# A nanobody against a Fido domain-containing protein

The starting design was a nanobody (VHH) whose three binding loops lay against a mostly helical surface of a Fido domain-containing protein from Nitrosotalea. All structures and changes in binding described here were computed, and none has been checked by experiment. Residues are numbered sequentially along each chain, not by an antibody scheme.

Target sequence: MPINHTMYKKVEAMQIRYLEKSLVIELNKKIIVEWNERHPELPEYISESGSGLDEVLSIVEKTGNDEVDHKDKIIVKAAHLLGGIPWAQSFSGANKRTAILSTTIFLRRNGLSIKFPPEEQRELRQLLFKIQEERGGLQTEIIDRLILYIRKNTKPL

Starting design: QVQLVESGGGLVQTGGSLRLSCAASGRTFLLFAMGWFRQAPGKEREFVSSINWYTEETFYANSVKGRFTISRDNAKNTVYLQMNSLKAEDTAVYYCAAVTSFEADYRDPSSYSYWGQGTQVTVSS

Backbone model:
């Protein structure tokens, strides 16, 4: 049976809008340039990341697809983006800040808003530090905690 | 640090169309969004439309929804405002503006750091 026009439009409307690699690289550059202007005595090097970021973005596309709720698909993917960038050390600097901004933009492209309450910023920074220090595969336990963090702090636009 | 130049204004009849352009130059990597405001004589500057560079979200004032469409050309750092079904109350100087903060309220003119000089749109019967 061919998919009718109504079903086809519904499937297209639920497509997830991913970030392109070039966008993430641009965000990292903006963060570092802003830092270097505020802190000329402690400049950070801007480098292009290749293999690490490609792997992270591939993981983001492949994860979460079996979740029943569309919002949960987005949240699982967001957690992998948020944790994946520092885990892979995709950039020479500003990996955690780039992950936070990239994840914020990804969520908004997909109809969700996230807040980072000051009282919870320590927990987030500790999780991102731990996942950055792990040298094996992307740790499921830490990703699960990032999923819970994002779910708690995210609401519809 | 950023310069904005509007173009495409002019005189048009009620029901007609115009397309405004705004080209950004200089340190354009600072920008998170661009938008359009308008000001009729004796009135305060009011929000018309905006577009975010990274989320691709668009916003419209209720008075222009369905008639105006904002779009961008990322390669040229240019935004466009397609204005259709123009009415006498659309007569104003139209200003392009740009935001450098991701968390800005894009409907609030105080959120915009850079402004163009304006282009006149006049809608006559």
């Amino acid at each position: 049976m061919p998919i009718n026009h109504t079903m086809y439009k519904k499937v297209e409307a639920m497509q997830i809008r991913y970030l392109e690699k070039s966008l993430v690289i641009e965000l990292n550059k903006k963060i570092i340039v802003e830092w270097n202007e505020r802190h000329p005595e402690l400049p950070e090097y801007i480098s292009e990341s290749g293999s690490g970021l490609d792997e992270v973005l591939s993981i983001v596309e492949k994860t979460g697809n079996d979740e029943v709720d569309h919002k949960d698909k987005i949240i699982v993917k967001a957690a992998h983006l948020l944790g994946g960038i520092p885990w892979a050390q995709s950039f020479s600097g500003a990996n955690k800040r780039t992950a936070i901004l990239s994840t914020t933009i990804f969520l908004r492209r997909n109809g969700l808003s996230i807040k980072f309450p000051p009282e919870e910023q320590r927990e987030l920074r500790q999780l991102l530090f731990k996942i950055q220090e792990e040298r094996g595969g992307l740790q499921t336990e830490i990703i699960d905690r990032l999923i819970l963090y994002i779910r708690k702090n995210t609401k519809p636009l | 640090q950023v310069q904005l130049v509007e173009s495409g204004g002019g005189l048009v009849q009620t029901g007609g169309s115009l397309r405004l352009s705004c080209a950004a130059s200089g340190r354009t990597f600072l920008l998170f969004a661009m938008g359009w405001f308008r000001q009729a004589p004796g009135k305060e500057r009011e929000f018309v439309s905006s577009i975010n560079w990274y989320t691709e979200e668009t916003f419209y004032a209720n008075s222009v929804k369905g008639r105006f469409t904002i779009s961008r050309d990322n390669a040229k750092n240019t935004v466009y405002l397609q204005m259709n079904s123009l009415k006498a109350e659309d007569t104003a100087v139209y200003y392009c503006a740009a935001v450098t903060s991701f968390e800005a309220d894009y409907r609030d003119p105080s959120s915009y750091s850079y402004w163009g000089q304006g282009t006149q749109v006049t809608v006559s019967s």

In CDR1, the binder's R27 formed a salt bridge with target E37, F29 rested on target V33, and F32 lay against target K30. That lysine also made hydrogen bonds to the backbone of binder F29 and L31. In CDR2, Y54 sat among target L23, E26, L27, K30 and I105, hydrogen bonding to E26 and, through backbone, to R109. Beside it, binder T55 touched target I105 and R108, E56 paired with target R17 and R109, and E57 paired with target R108. From CDR3, F102 covered target L101, T104 and I105.

Each step made one or more replacements in the binder and was compared with the working design, the best obtained up to that point.

Step 1. F102Y, in CDR3, lowered computed binding. The phenylalanine had rested on target L101, T104 and I105, whereas the tyrosine variant could not be placed on the target with confidence. A hydroxyl is costly to bury without a partner, and this largely nonpolar patch may have offered none. F102 stayed.

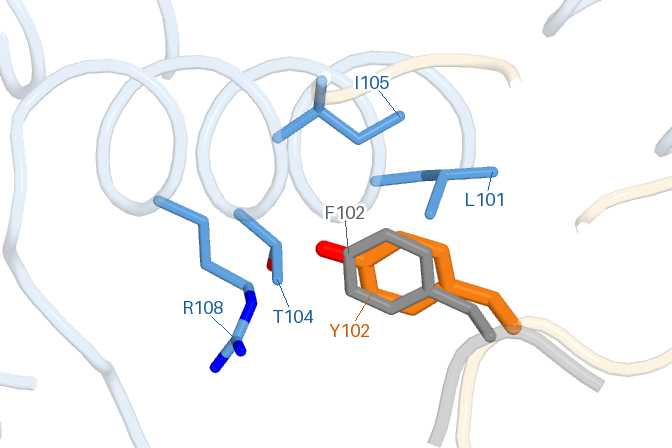
F102Y beside target L101, T104, I105 and R108, with the old side chain in gray, the new one in orange and the target's residues in blue. The close-ups each come from a single predicted structure, whose polar contacts are dashed; the discussion ignores those that don't recur across predictions.

Step 2. With R27P, in CDR1, computed binding went down. The arginine had formed a salt bridge with target E37, and no reliable binding arrangement emerged for the variant. Proline removes the charge but also constrains the backbone, so the cause may have been a disturbed loop rather than the missing ion pair. The replacement was dropped.

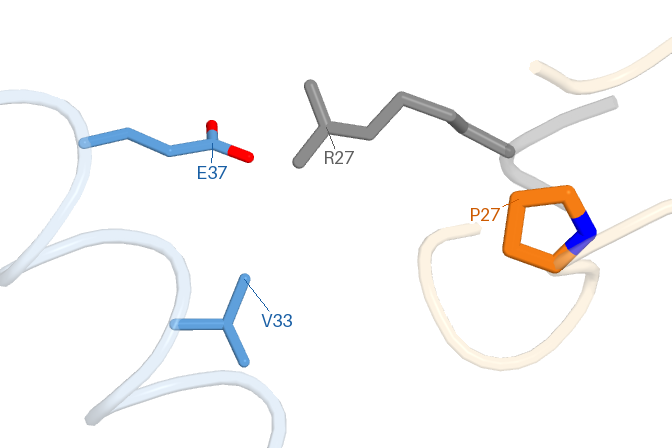
R27P with target V33 and E37.

Step 3. Computed binding went up with E56W, in CDR2. The glutamate's salt bridges to target R17 and R109 gave way to an indole ring lying against R109. Arginine's flat, charged group can pair with an aromatic face as well as with an acid, which plausibly compensated, although the contacts alone did not explain a net gain. W56 entered the working design.

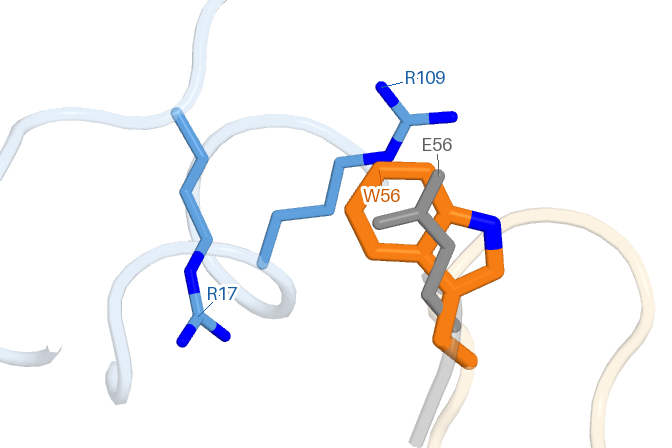
E56W with target R17 and R109.

Step 4. F32Y, in CDR1, raised computed binding. The ring still lay against target K30, and the new hydroxyl allowed a hydrogen bond to target E34. Elsewhere, binder W56 came into contact with target R17. The tyrosine probably suited this spot because it preserved the packing and had a polar partner within reach. Y32 was carried forward.

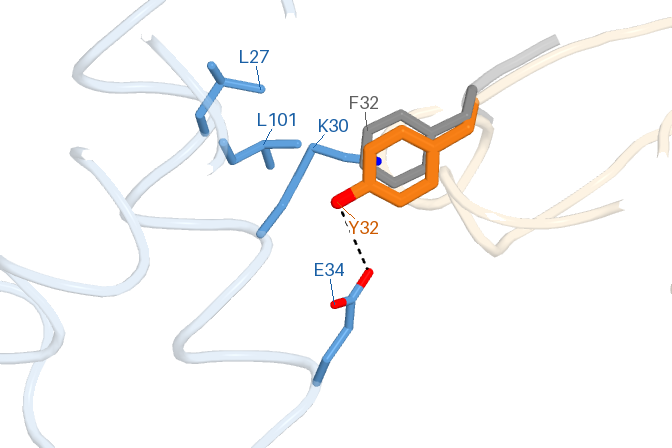
F32Y among target L27, K30, E34 and L101.

Step 5. The pair T55A/F102Y, in CDR2 and CDR3, sent computed binding sharply down. Binder T55 had touched target I105 and R108, and F102 had covered the adjoining nonpolar patch, but the variant's position on the target was uncertain. F102Y had already been unfavorable alone. Trimming the threonine may have cost further packing, though T55A was not tested separately. Neither replacement was kept.

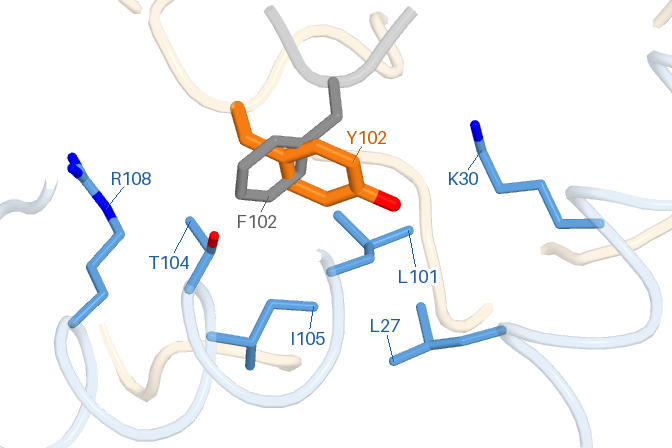
F102Y, one of the two replacements, with target L27, K30, L101, T104, I105 and R108.

Step 6. T100R, in CDR3, produced a large fall in computed binding. The threonine had only grazed target E34, and the arginine variant gave no dependable model of the complex. An acidic neighbor might seem to invite a positive charge, but the loops of this particular design may not have accommodated the long side chain. T100 remained.

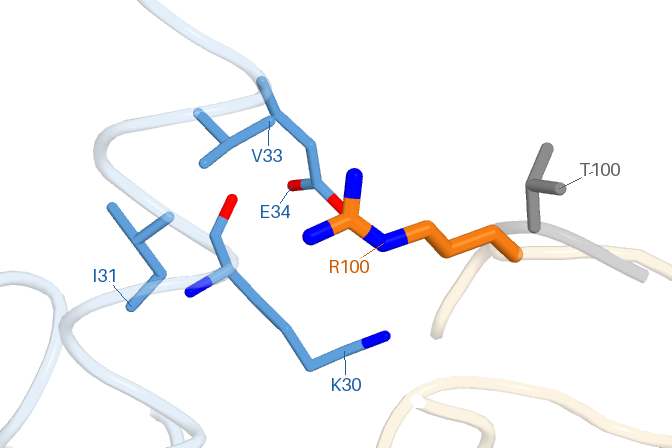
T100R near target K30, I31, V33 and E34, with the variant laid onto the earlier design's pose.

Step 7. Computed binding went down steeply with T100H. The threonine's glancing contact with target E34 was again exchanged for a complex that could not be modeled reliably. So slight a contact did not account for the loss, and the surrounding loops, as they then stood, may have been sensitive to added bulk. The working design was unchanged.

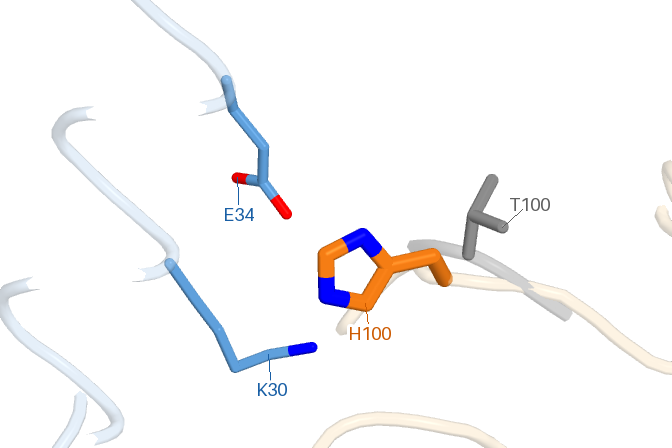
T100H near target K30 and E34, with the variant laid onto the earlier design's pose.

Step 8. Y32N, in CDR1, brought computed binding far down. Asparagine made a hydrogen bond to target K30 but gave up the tyrosine's packing on that residue and its bond to target E34. Binder L31 also lost its backbone hydrogen bond to K30, and W56 parted from target R17. The ring seemed to support a wider arrangement that a small polar side chain could not maintain, and Y32 was retained.

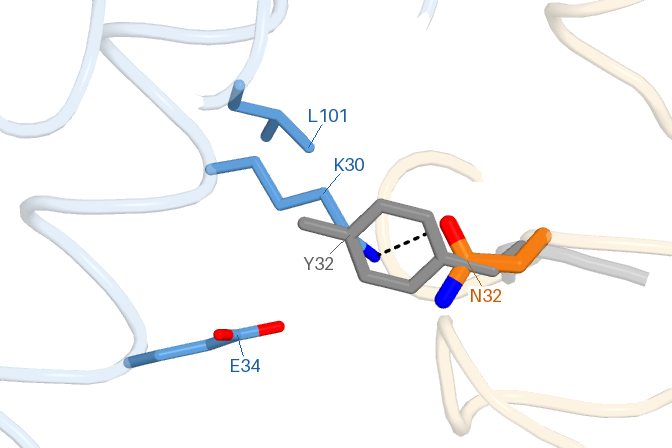
Y32N with target K30, E34 and L101.

Step 9. After E103W, in CDR3, computed binding went up. The glutamate had made no lasting contact with the target, whereas the tryptophan settled on target L101 and T104, which binder F102 also touched. The likely benefit was broader coverage of this mostly nonpolar surface from a position that had contributed little. W103 joined the working design.

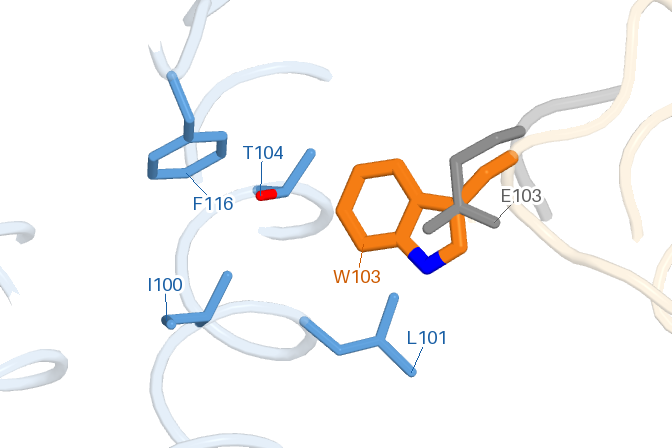
E103W with target I100, L101, T104 and F116.

Step 10. F29Y/Y32V, both in CDR1, drove computed binding a long way down. Binder F29 had packed against target K29, K30 and V33, with a backbone hydrogen bond to K30, but the tyrosine only brushed target E26 and K30. Valine scarcely reached K30 and lost the contacts that Y32 had made with target E34. Binder F102 also shifted from target T104 and I105 toward L27 and K30. The interface appeared to have slipped as CDR1 loosened, though this step could not divide the effect between the replacements. Both were discarded.

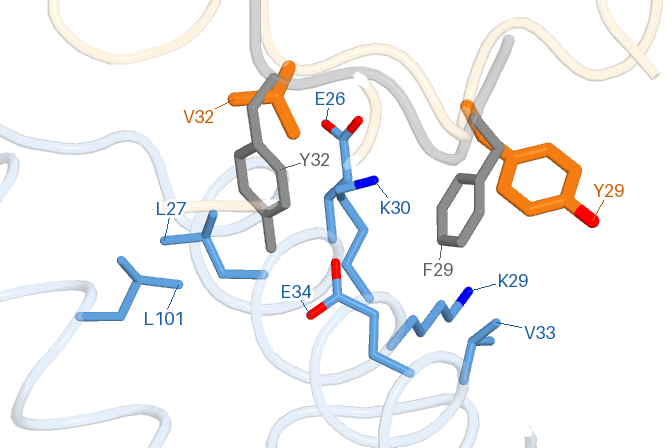
F29Y/Y32V with target E26, L27, K29, K30, V33, E34 and L101.

Step 11. The reversion W56E, in CDR2, left computed binding about level. Packing against target R17 and R109 was exchanged for salt bridges to the same arginines. Acid and aromatic ring thus appeared to be comparable solutions in this design, suggesting that the advantage seen in step 3 depended on the rest of the interface. W56 stayed in place.

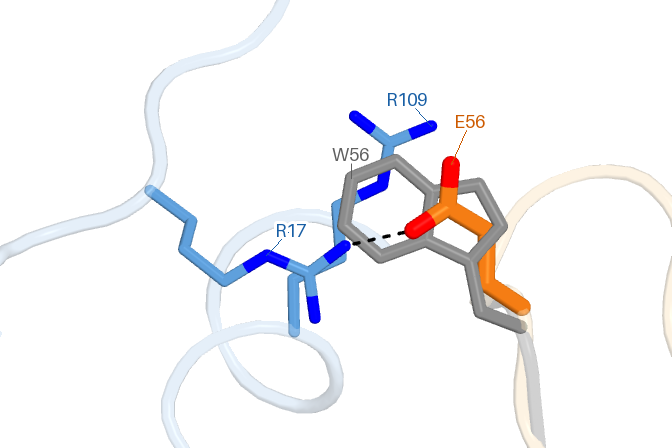
W56E with target R17 and R109.

Step 12. On its own, F29Y took computed binding down. The backbone hydrogen bond to target K30 survived, but the ring no longer packed against target K29, K30 and V33. Valine and the hydrocarbon stems of the lysines probably offered a poor seat for a hydroxyl-bearing ring. The fall was smaller than in step 10, implying that Y32V had added to that loss. F29 was kept.

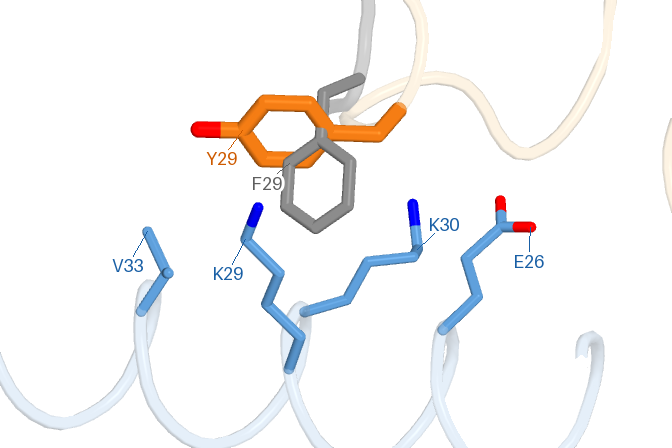
F29Y with target E26, K29, K30 and V33.

Step 13. Computed binding rose with M34T/T100R, in CDR1 and CDR3. Binder position 34 had no steady contact with the target as either methionine or threonine, while R100 formed a salt bridge with target E37 in place of the threonine's faint touch on E34. CDR1 also resettled. Binder L30 lost a backbone hydrogen bond to target K30 but packed on V33 and E34, and Y32 lost its hydrogen bond to target E34 but reached L101.

T100R had been strongly unfavorable in step 6, so its surroundings evidently mattered. The smaller residue at binder position 34 may have let the loops adjust, but W103 had also arrived in the meantime, and neither new replacement could be credited alone. Both were carried forward.

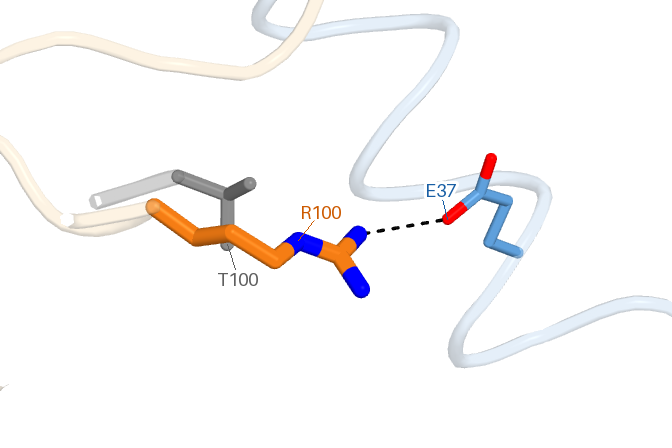
T100R, one of the two replacements, with target E37.

Step 14. R27D, in CDR1, moved computed binding up. The salt bridge to target E37 disappeared, and the aspartate made no persistent contact in its place, so the contacts did not explain the gain. Binder R100 had by then also paired with E37, which may have made R27 dispensable. D27 became part of the working design.

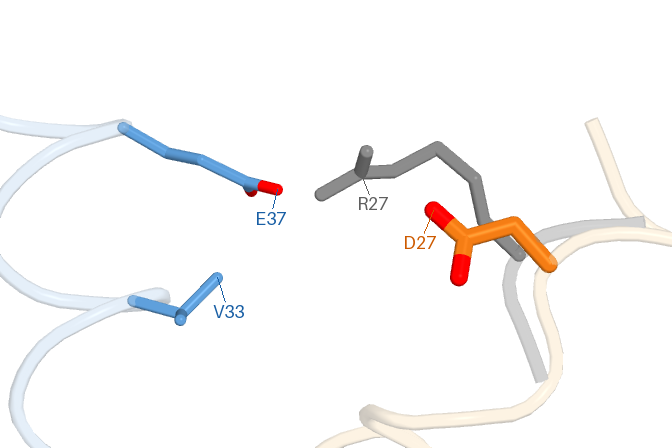
R27D with target V33 and E37.

Step 15. With Y32I, in CDR1, computed binding went down heavily. Tyrosine had spanned target K30 and L101, while isoleucine touched only K30. Since the hydrogen bond to target E34 was already absent, the loss pointed to the reach and flat shape of the ring, in keeping with the asparagine and valine variants. Y32 was retained.

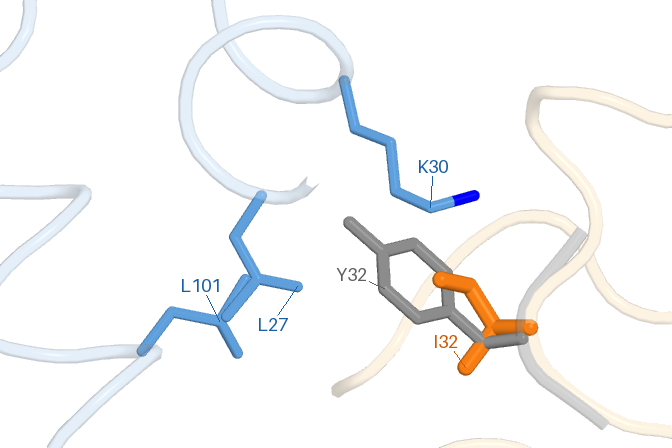
Y32I with target L27, K30 and L101.

The best design overall came from step 14 and carried R27D/F32Y/M34T/E56W/T100R/E103W. Its computed binding was far above that of the starting design, and its interface was modeled with confidence.

Final design: QVQLVESGGGLVQTGGSLRLSCAASGDTFLLYATGWFRQAPGKEREFVSSINWYTWETFYANSVKGRFTISRDNAKNTVYLQMNSLKAEDTAVYYCAAVRSFWADYRDPSSYSYWGQGTQVTVSS

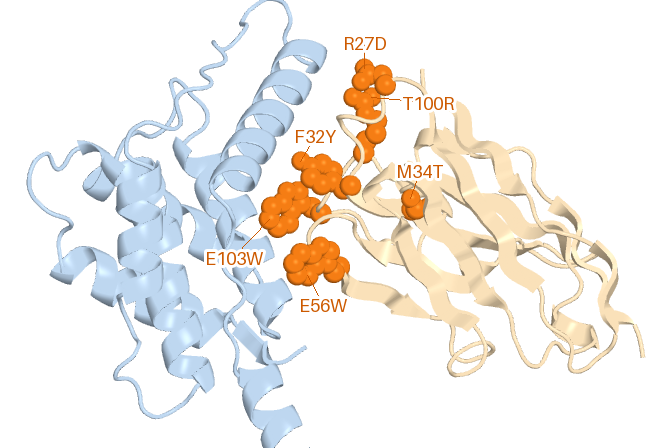
The whole final complex, with the target in pale blue, the binder in pale orange and the side chains that differ from the start as orange spheres.

For this target, the predictions favored aromatic packing around K30 and across the neighboring nonpolar surface. Phenylalanine suited binder position 29, against target E26, K29 and K30, and tyrosine suited position 32, spanning target K30 and L101. In CDR3, F102 covered target L101, T104 and I105, with W103 extending the coverage to I100 and F116. Binder Y54 and E57 kept their contacts with the target from the start to the final design, though neither was varied.

Among the charged sites, target R17 and R109 accepted either tryptophan or glutamate at binder position 56. Target E37 was paired with an arginine at binder position 100, favored only in a design that also held T34 and W103, and in that setting aspartate was preferred to arginine at position 27. The predictions argued against tyrosine at binder positions 29 and 102, smaller nonaromatic side chains at 32, proline at 27, and arginine or histidine at 100 without supporting changes.